# Mutating a minibinder against a LAGLIDADG homing endonuclease

The target was a LAGLIDADG homing endonuclease from Mesangiospermae, or possibly one domain of it.

Target sequence: MALVIPEELKAKAEVWYGDEKGQERISFFLREVEMPNGLLPVKDIIECGFVEECGFVWVKQKKKVEHKFEKIGRQVSYGTEISAYVEKHKIRKLTGVKVKELLLWVNLAEIYAADPLAERITFKIPSGLSKTFPARHS

Starting binder sequence: EEDELYKLFPSPEDKELLQDVAAAHFMGEGAMEILADEKYGDNPEARARYLRRGEEIRRRALEFIRRKRQ

In silico complex, binder last:
């Protein structure tokens, strides 16, 4: 529920407040690591932070967001507190994001997408298992 | 819906296994066996029990979902 950010990371982080600035920064981070736009459809951002040294990011938003990720044909939820380490084509150690399967929310731990059109997206769960989807637009 | 599915499996252990089953279903064929190896690879009896109980849970979950769509 509550995101606990290690003090070492907080001390090195740049922090932005409010939705307009937060949306701008999230889009910037995704572009900088060459990830497709729209992977983090967060809303009503309260705060976000970034640690340039290691790529750690976090986002706090007002409410959970559920979004159908058309490219993989799955419902994905974005919690009120999300964190990850971003690097080229990859979002790893992801927390706060889940995919719906068998009516249950399954935690996602990593997203990989090297294709700028997001035609192939790979998801990894905490166990280390991964699956690549050939995404389709509807 | 999700709450209704969890009610089919009241024990905490079965709820945790249901999460594994859903995760394995997302990943596809062979995933449940990989999870079993990771958790109980050094204990054949526990591994077998995990897989048997998991399959029972998967079957009941799919039947519940199928009935809800009727």
């Amino acid at each position: 529920m509550a995101l606990v950010i290690p003090e070492e990371l907080k001390a090195k982080a740049e922090v932005w407040y409010g939705d307009e600035k937060g949306q701008e920064r999230i889009s910037f981070f995704l572009r900088e690591v060459e990830m497709p736009n729209g992977l983090l459809p967060v809303k009503d951002i309260i705060e976000c932070g970034f640690v340039e040294e290691c790529g750690f990011v976090w986002v706090k938003q007002k409410k959970k967001v559920e979004h159908k990720f058309e490219k993989i044909g799955r419902q994905v939820s974005y919690g009120t507190e999300i964190s990850a380490y971003v690097e080229k084509h990859k979002i790893r150690k992801l927390t706060g994001v889940k995919v719906k399967e068998l009516l249950l929310w399954v935690n996602l731990a990593e997203i990989y997408a090297a294709d700028p059109l997001a035609e192939r997206i790979t998801f990894k769960i905490p166990s280390g298992l991964s699956k690549t989807f050939p995404a389709r637009h509807s | 819906e999700e709450d209704e599915l969890y009610k089919l499996f009241p024990s905490p252990e079965d709820k945790e296994l249901l999460q594994d089953v859903a995760a394995a279903h997302f990943m596809g064929e062979g995933a449940m066996e990989i999870l079993a190896d990771e958790k109980y690879g050094d204990n054949p009896e526990a591994r077998a029990r995990y897989l048997r109980r998991g399959e029972e849970i998967r079957r009941r979950a799919l039947e519940f979902i199928r009935r809800k769509r009727q």

Every structure and outcome here was a computed prediction, and none was measured in a lab.

## Design 1: E1D

For the binder in complex with the target, E1D was predicted to be roughly affinity-neutral. Glu1, in the binder's N-terminal loop, only grazed target Leu103, whereas Asp1 formed a salt bridge with target Lys100. An ion pair at a flexible chain end was probably worth little, and the starting binder remained the parent sequence.

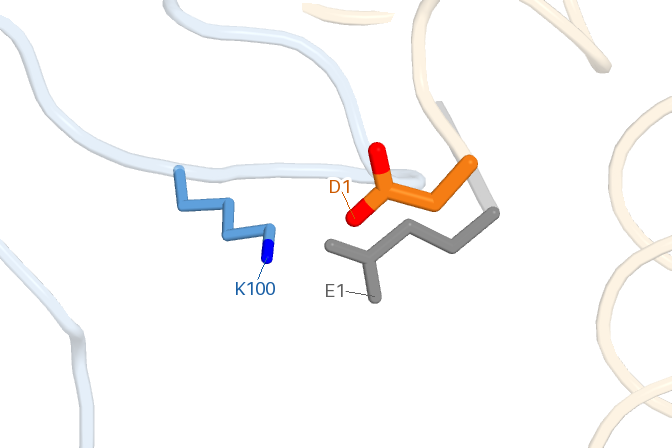
E1D beside target Lys100, with the old side chain in gray, the new one in orange and the target in blue. Each close-up shows one of several predicted models, with close polar atoms joined by dashes; the text goes by what most predictions agree on, which may be fewer bonds.

## Design 2: E38D

E38D was expected to leave the complex essentially unchanged. Either acid on helix 3 only brushed target Ser127, so shortening it had little to disturb. Binder Ala22 lost its packing against target Leu102 at no apparent cost. The mutation was not kept.

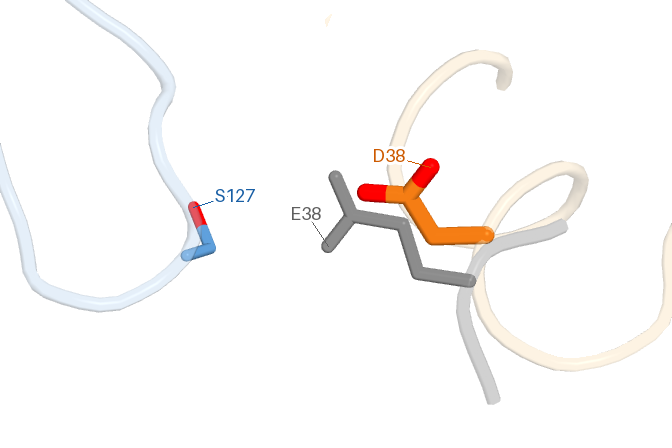
E38D beside target Ser127.

## Design 3: F26V

Predicted affinity following F26V turned out far lower, and the mutation was dropped. On helix 2, Phe26 had nestled against target Arg74, Val99, Glu101, Phe123 and Phe133, with a backbone hydrogen bond to target Lys131. The variant could not be placed reliably, but valine was presumably too small to cover these strand residues.

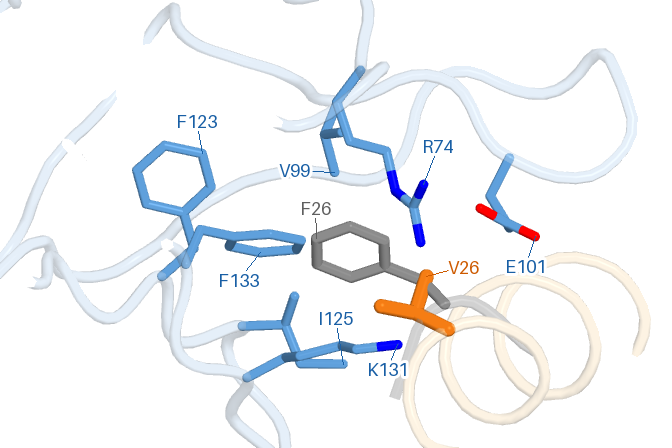
F26V among target Val99, Phe123 and Phe133.

## Design 4: E2R+L5F+Q19K+A22G

This combination was computed to be strongly unfavorable and was discarded. On helix 1, Arg2 traded target Leu104 for Trp105, while Phe5 added target Leu103. On helix 2, Lys19 had no stable partner, and Gly22 lost alanine's snug fit against target Leu102 and Leu104. Binder Phe26 also shifted, losing its backbone hydrogen bond. Glycine may have loosened the helix, though no mutation was isolated.

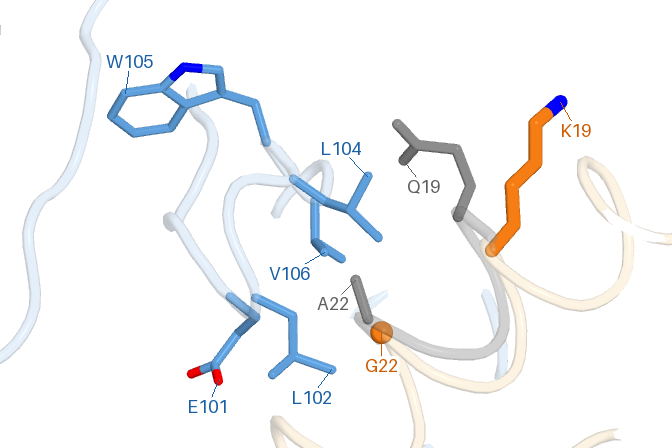
A22G and Q19K near target Leu102, Leu104 and Trp105.

## Design 5: E1D+V21I+A22Q+E38K

As a variant of the parent sequence, this was a far weaker predicted binder and was rejected. It gave no trustworthy binding geometry. Binder Val21 had skimmed target Leu102, and Ala22 had rested against target Leu102 and Leu104. Polar glutamine might have suited those leucines poorly, but the other mutations could not be excluded.

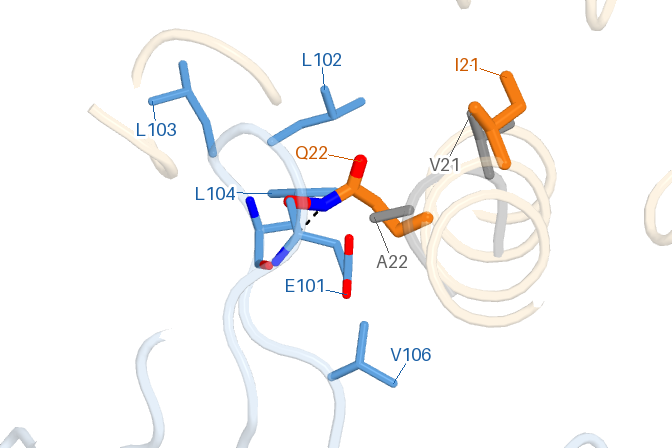
A22Q and V21I near target Leu102 and Leu104.

## Design 6: L18F

All told, L18F was predicted to bind more weakly, so Leu18 stayed on helix 2. The ring kept leucine's contact with target Leu104 and added Leu102, while binder Leu5 moved from target Leu104 to Leu103. The extra bulk may have strained neighboring packing, although the contacts did not clearly explain the loss.

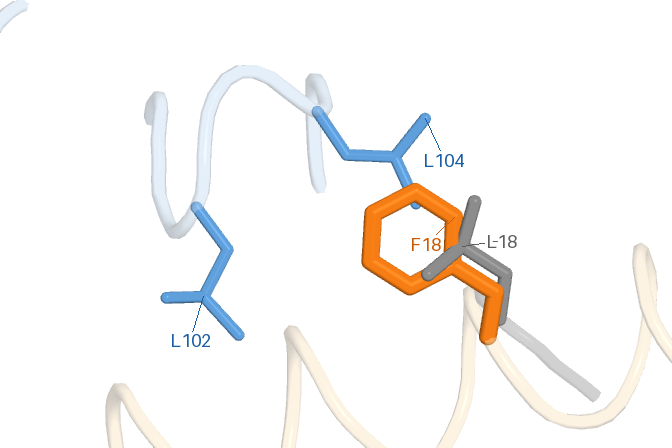
L18F against target Leu102 and Leu104.

## Design 7: E1Q+F26Y+L35M+F64Y

These mutations were modelled as sharply affinity-reducing and were not retained. No dependable complex emerged. Binder Leu35 had contacted target Leu129, and Phe64 on helix 4 had contacted target Leu103. Tyr26 might have pushed a hydroxyl into a largely nonpolar site, but it was never tested alone.

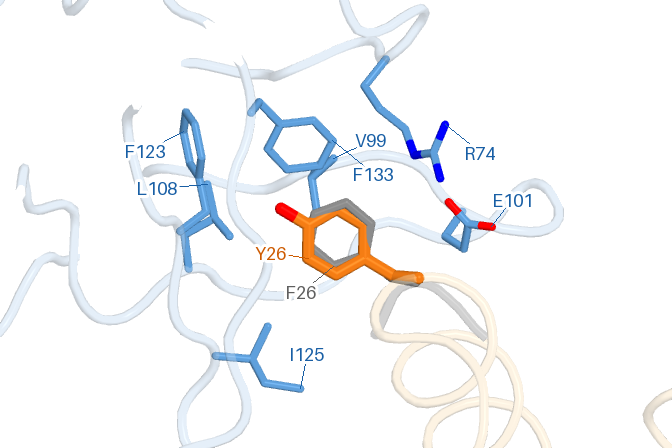
F26Y near target Val99, Leu108 and Phe123.

## Design 8: M27I

M27I was expected to strengthen the complex, and it became the new parent sequence. On helix 2, Ile27 kept methionine's contacts with target Ile125, Leu129 and Ser130 but released Lys131. Binder Phe26 gained target Ile125 and lost its backbone hydrogen bond. A compact, less flexible side chain plausibly fitted this hydrophobic patch better.

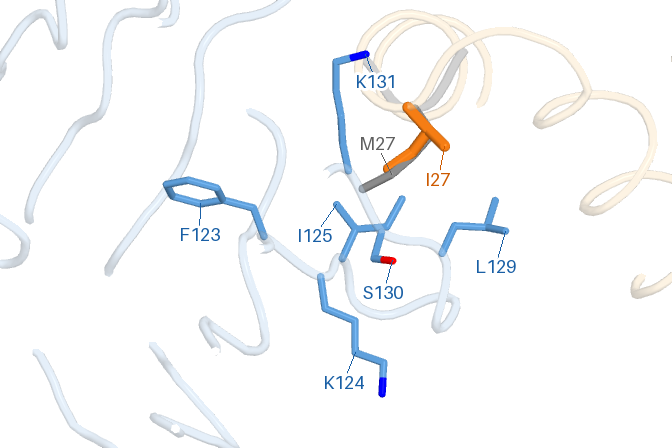
M27I beside target Ile125, Leu129, Ser130 and Lys131.

## Design 9: E1D+E2D+A22L+E38D

Computed affinity turned out far lower, leaving the M27I parent sequence in place. Asp1 lost the salt bridge that Glu1 now made with target Lys100, Asp2 stayed on target Leu104, and Asp38 disengaged. Leu22 added target Leu102, but binder Phe64 came off target Leu103. Crowding by leucine was one possible cause.

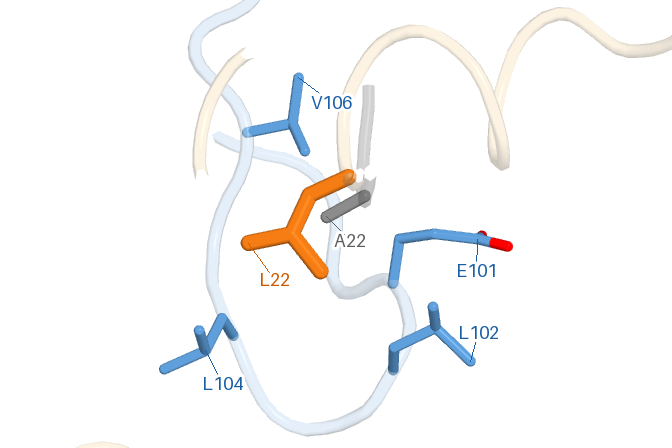
A22L beside target Leu102 and Leu104.

## Design 10: E1Q+Q19K+F26G+A31E

The prediction for this set was strongly unfavorable, and it was dropped. Gly26 replaced all the ring's packing with a backbone hydrogen bond to target Arg74. Binder His25 lost target Glu101, and Gln1 lost the salt bridge, while Lys19 and Glu31 remained marginal. The missing ring probably hurt, though Glu31 could have contributed too.

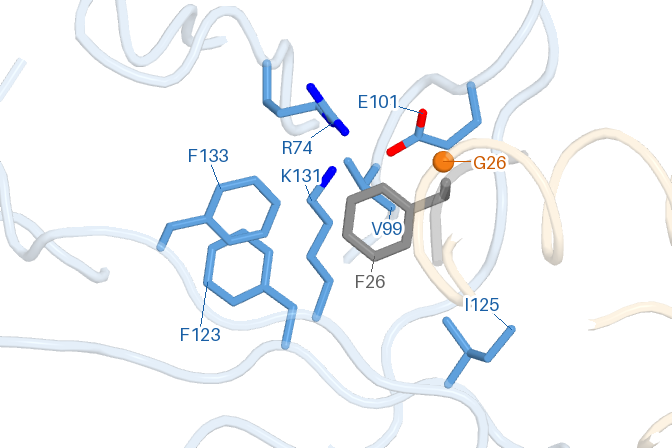
F26G among target Arg74, Glu101, Phe123 and Phe133.

## Design 11: E2S+L5V+Q19F+H25F

This variant was a far weaker predicted binder than the parent sequence and was set aside. On helix 2, Phe25 still lay against target Glu101 and Leu102 but could not supply histidine's hydrogen bond to Glu101. Ser2 and Val5 loosened their hold on target Leu104, which Phe19 picked up. The lost hydrogen bond was a plausible but unproven cause.

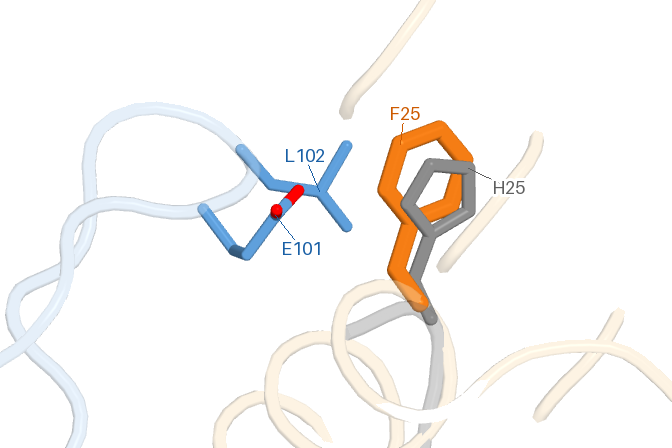
H25F against target Glu101 and Leu102.

## Design 12: A31E

Overall, A31E was predicted to bind far more weakly, so alanine stayed. Ala31 on helix 3 had hardly reached target Leu129, whereas glutamate pressed against it. Stripping water from a charge beside leucine probably outweighed a new backbone hydrogen bond between binder Ile27 and target Lys131.

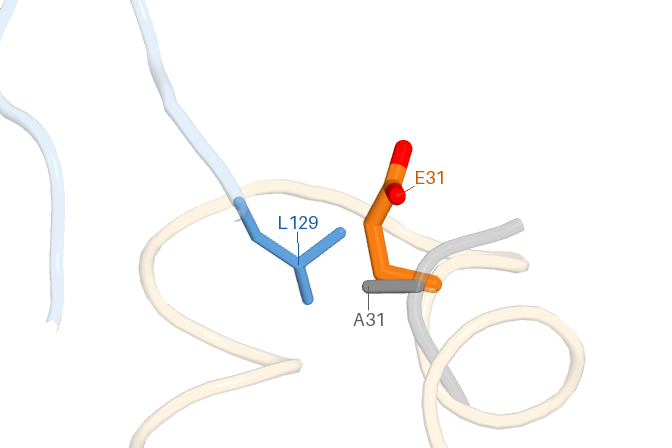
A31E beside target Leu129.

## Design 13: E1D+Q19F+F26W+F64K

In the modelled complex, this set was strongly affinity-reducing, and it was rejected. Trp26 kept phenylalanine's partners and added target Arg74 and Leu108. However, Lys64 abandoned target Leu103, Asp1 lost the salt bridge, and Phe19 found no lasting partner. Either the larger ring fitted badly or losses elsewhere may have dominated.

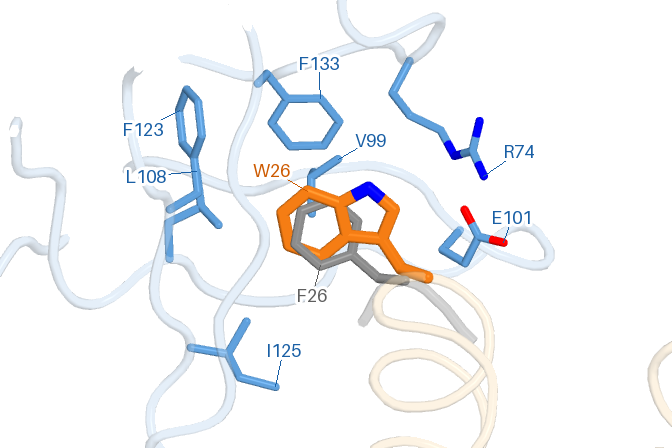
F26W among target Arg74, Leu108, Phe123 and Phe133.

## Design 14: E1P+Y6R+E38Q+R60E

These mutations were expected to strengthen the complex, and all joined M27I in the parent sequence. Gln38 hydrogen-bonded to the backbone of target Ser127, perhaps because an amide can donate where a carboxylate cannot. Arg6 kept tyrosine's packing against target Leu104, Pro1 gave up the salt bridge, and position 60 remained off the interface.

Elsewhere, binder Gln19 bonded to the backbone of target Trp105, binder Ala23 met target Val106, and binder Leu5 moved to target Leu103. No single mutation could be credited.

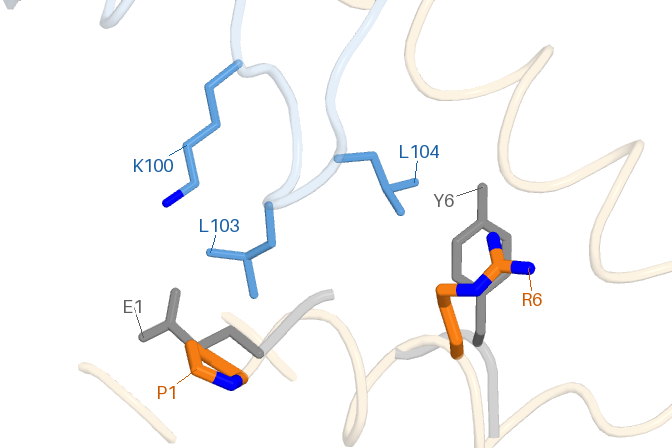
Y6R and E1P near target Lys100, Leu103 and Leu104.

## Design 15: E2Q

Predicted affinity following E2Q was about unchanged, and Glu2 was retained. This helix 1 position switched from target Leu104 to Leu103, suggesting that its charge mattered little.

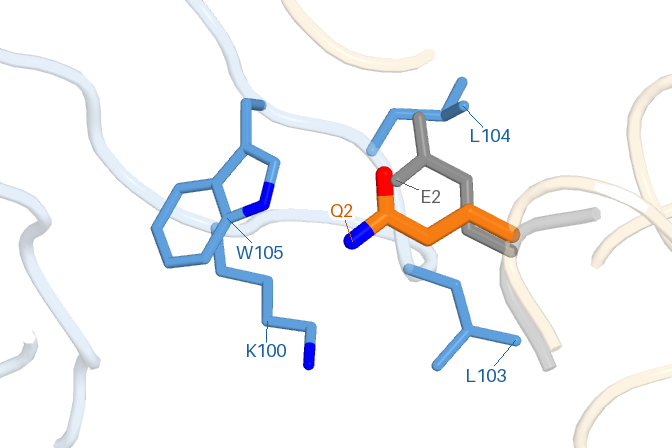
E2Q near target Leu103 and Leu104.

## Design 16: A22V

A22V had essentially no computed effect and was not adopted. Valine kept alanine's contact with target Leu104 and added Glu101 and Leu102. There seemed to be room for a slightly larger nonpolar group, but no reward for it.

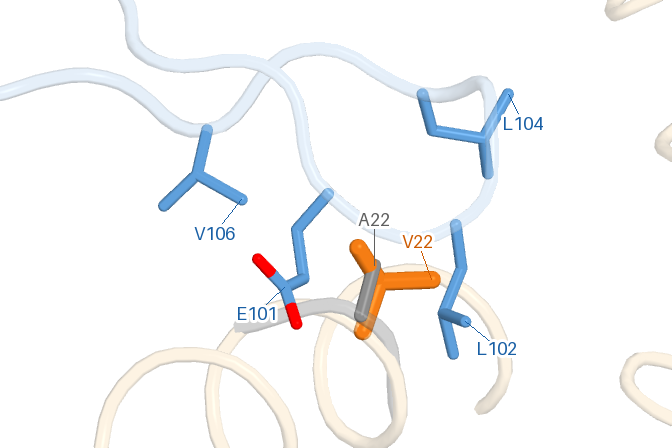
A22V against target Glu101, Leu102 and Leu104.

## Design 17: L35M

L35M was predicted to be about as effective a binder as the parent sequence, which stayed in place. Both residues leaned on target Leu129 from helix 3, so either hydrophobic shape apparently served.

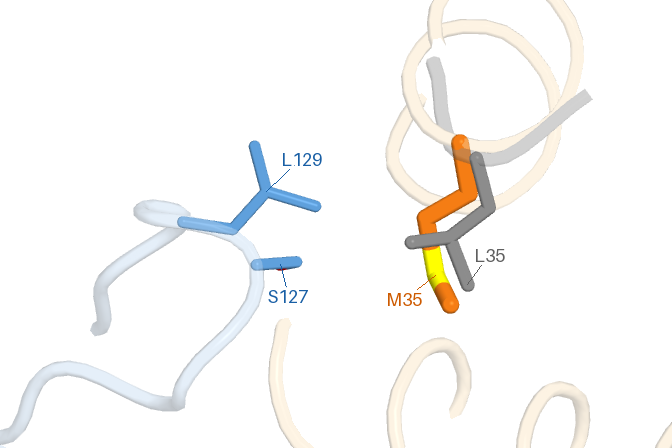
L35M near target Ser127 and Leu129.

## Design 18: E2Q+L5F+I27R+A31V

All told, this variant was expected to bind far more weakly and was discarded. Its placement was too uncertain to interpret. Arg27 would have brought a charge to where isoleucine met target Ile125 and Leu129, although added bulk at binder positions 5 and 31 could also have hurt.

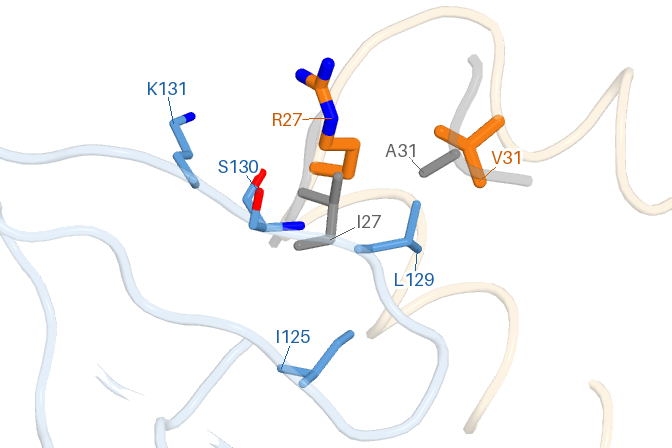
I27R and A31V near target Ile125 and Leu129.

## Design 19: F26N

F26N was modelled as a severely affinity-reducing mutation and was not kept. Asn26 hydrogen-bonded to target Glu101 and made a backbone hydrogen bond to target Lys131, but the aromatic packing vanished. Binder His25 also lost target Glu101, and binder Ile27 lost target Ile125. Polar bonds seemed a poor substitute for the ring.

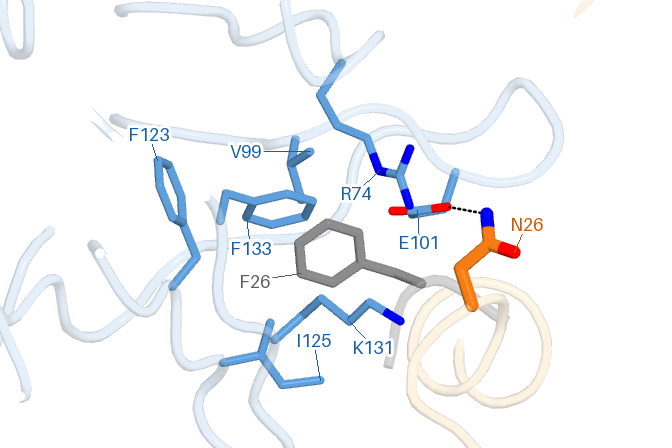
F26N among target Glu101, Phe123, Lys131 and Phe133.

## What the predictions favored

The best was design 14, which carried E1P+Y6R+M27I+E38Q+R60E and was predicted to bind far better than the starting binder.

Final sequence: PEDELRKLFPSPEDKELLQDVAAAHFIGEGAMEILADQKYGDNPEARARYLRRGEEIRREALEFIRRKRQ

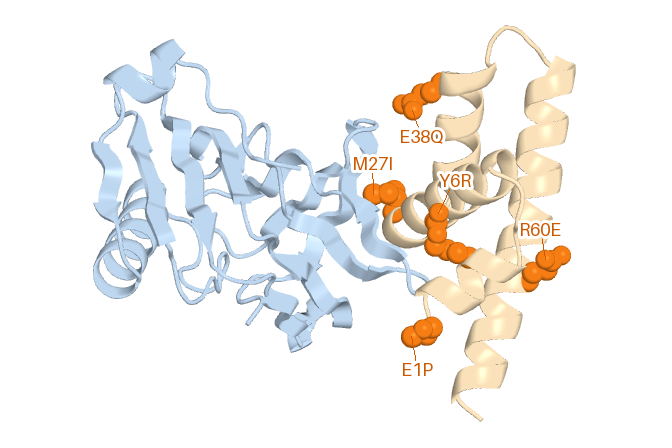
The final complex, with the target in pale blue, the binder in pale orange and the mutated side chains as orange spheres.

The predictions favored a hydrophobic anchor on binder helix 2. Phe26 covered target Val99, Phe123, Ile125 and Phe133, and every design replacing it fared far worse, although only valine and asparagine were tested alone. Beside it, isoleucine was preferred to methionine at position 27, and His25 supplied a hydrogen bond to target Glu101.

Around that anchor, the favored binder covered target Leu102, Leu103 and Leu104 with nonpolar Leu5, Leu18, Phe64 and Ile65, plus alanine or valine at position 22. Binder Ile34 and either leucine or methionine at position 35 covered target Leu129, while binder Gln19 and Gln38 offered amides to the target backbone.

The clearest things to avoid in the binder were a small or polar residue at position 26, glutamate at 31 and, less severely, phenylalanine at 18. Extra contacts alone did not reliably improve predicted binding.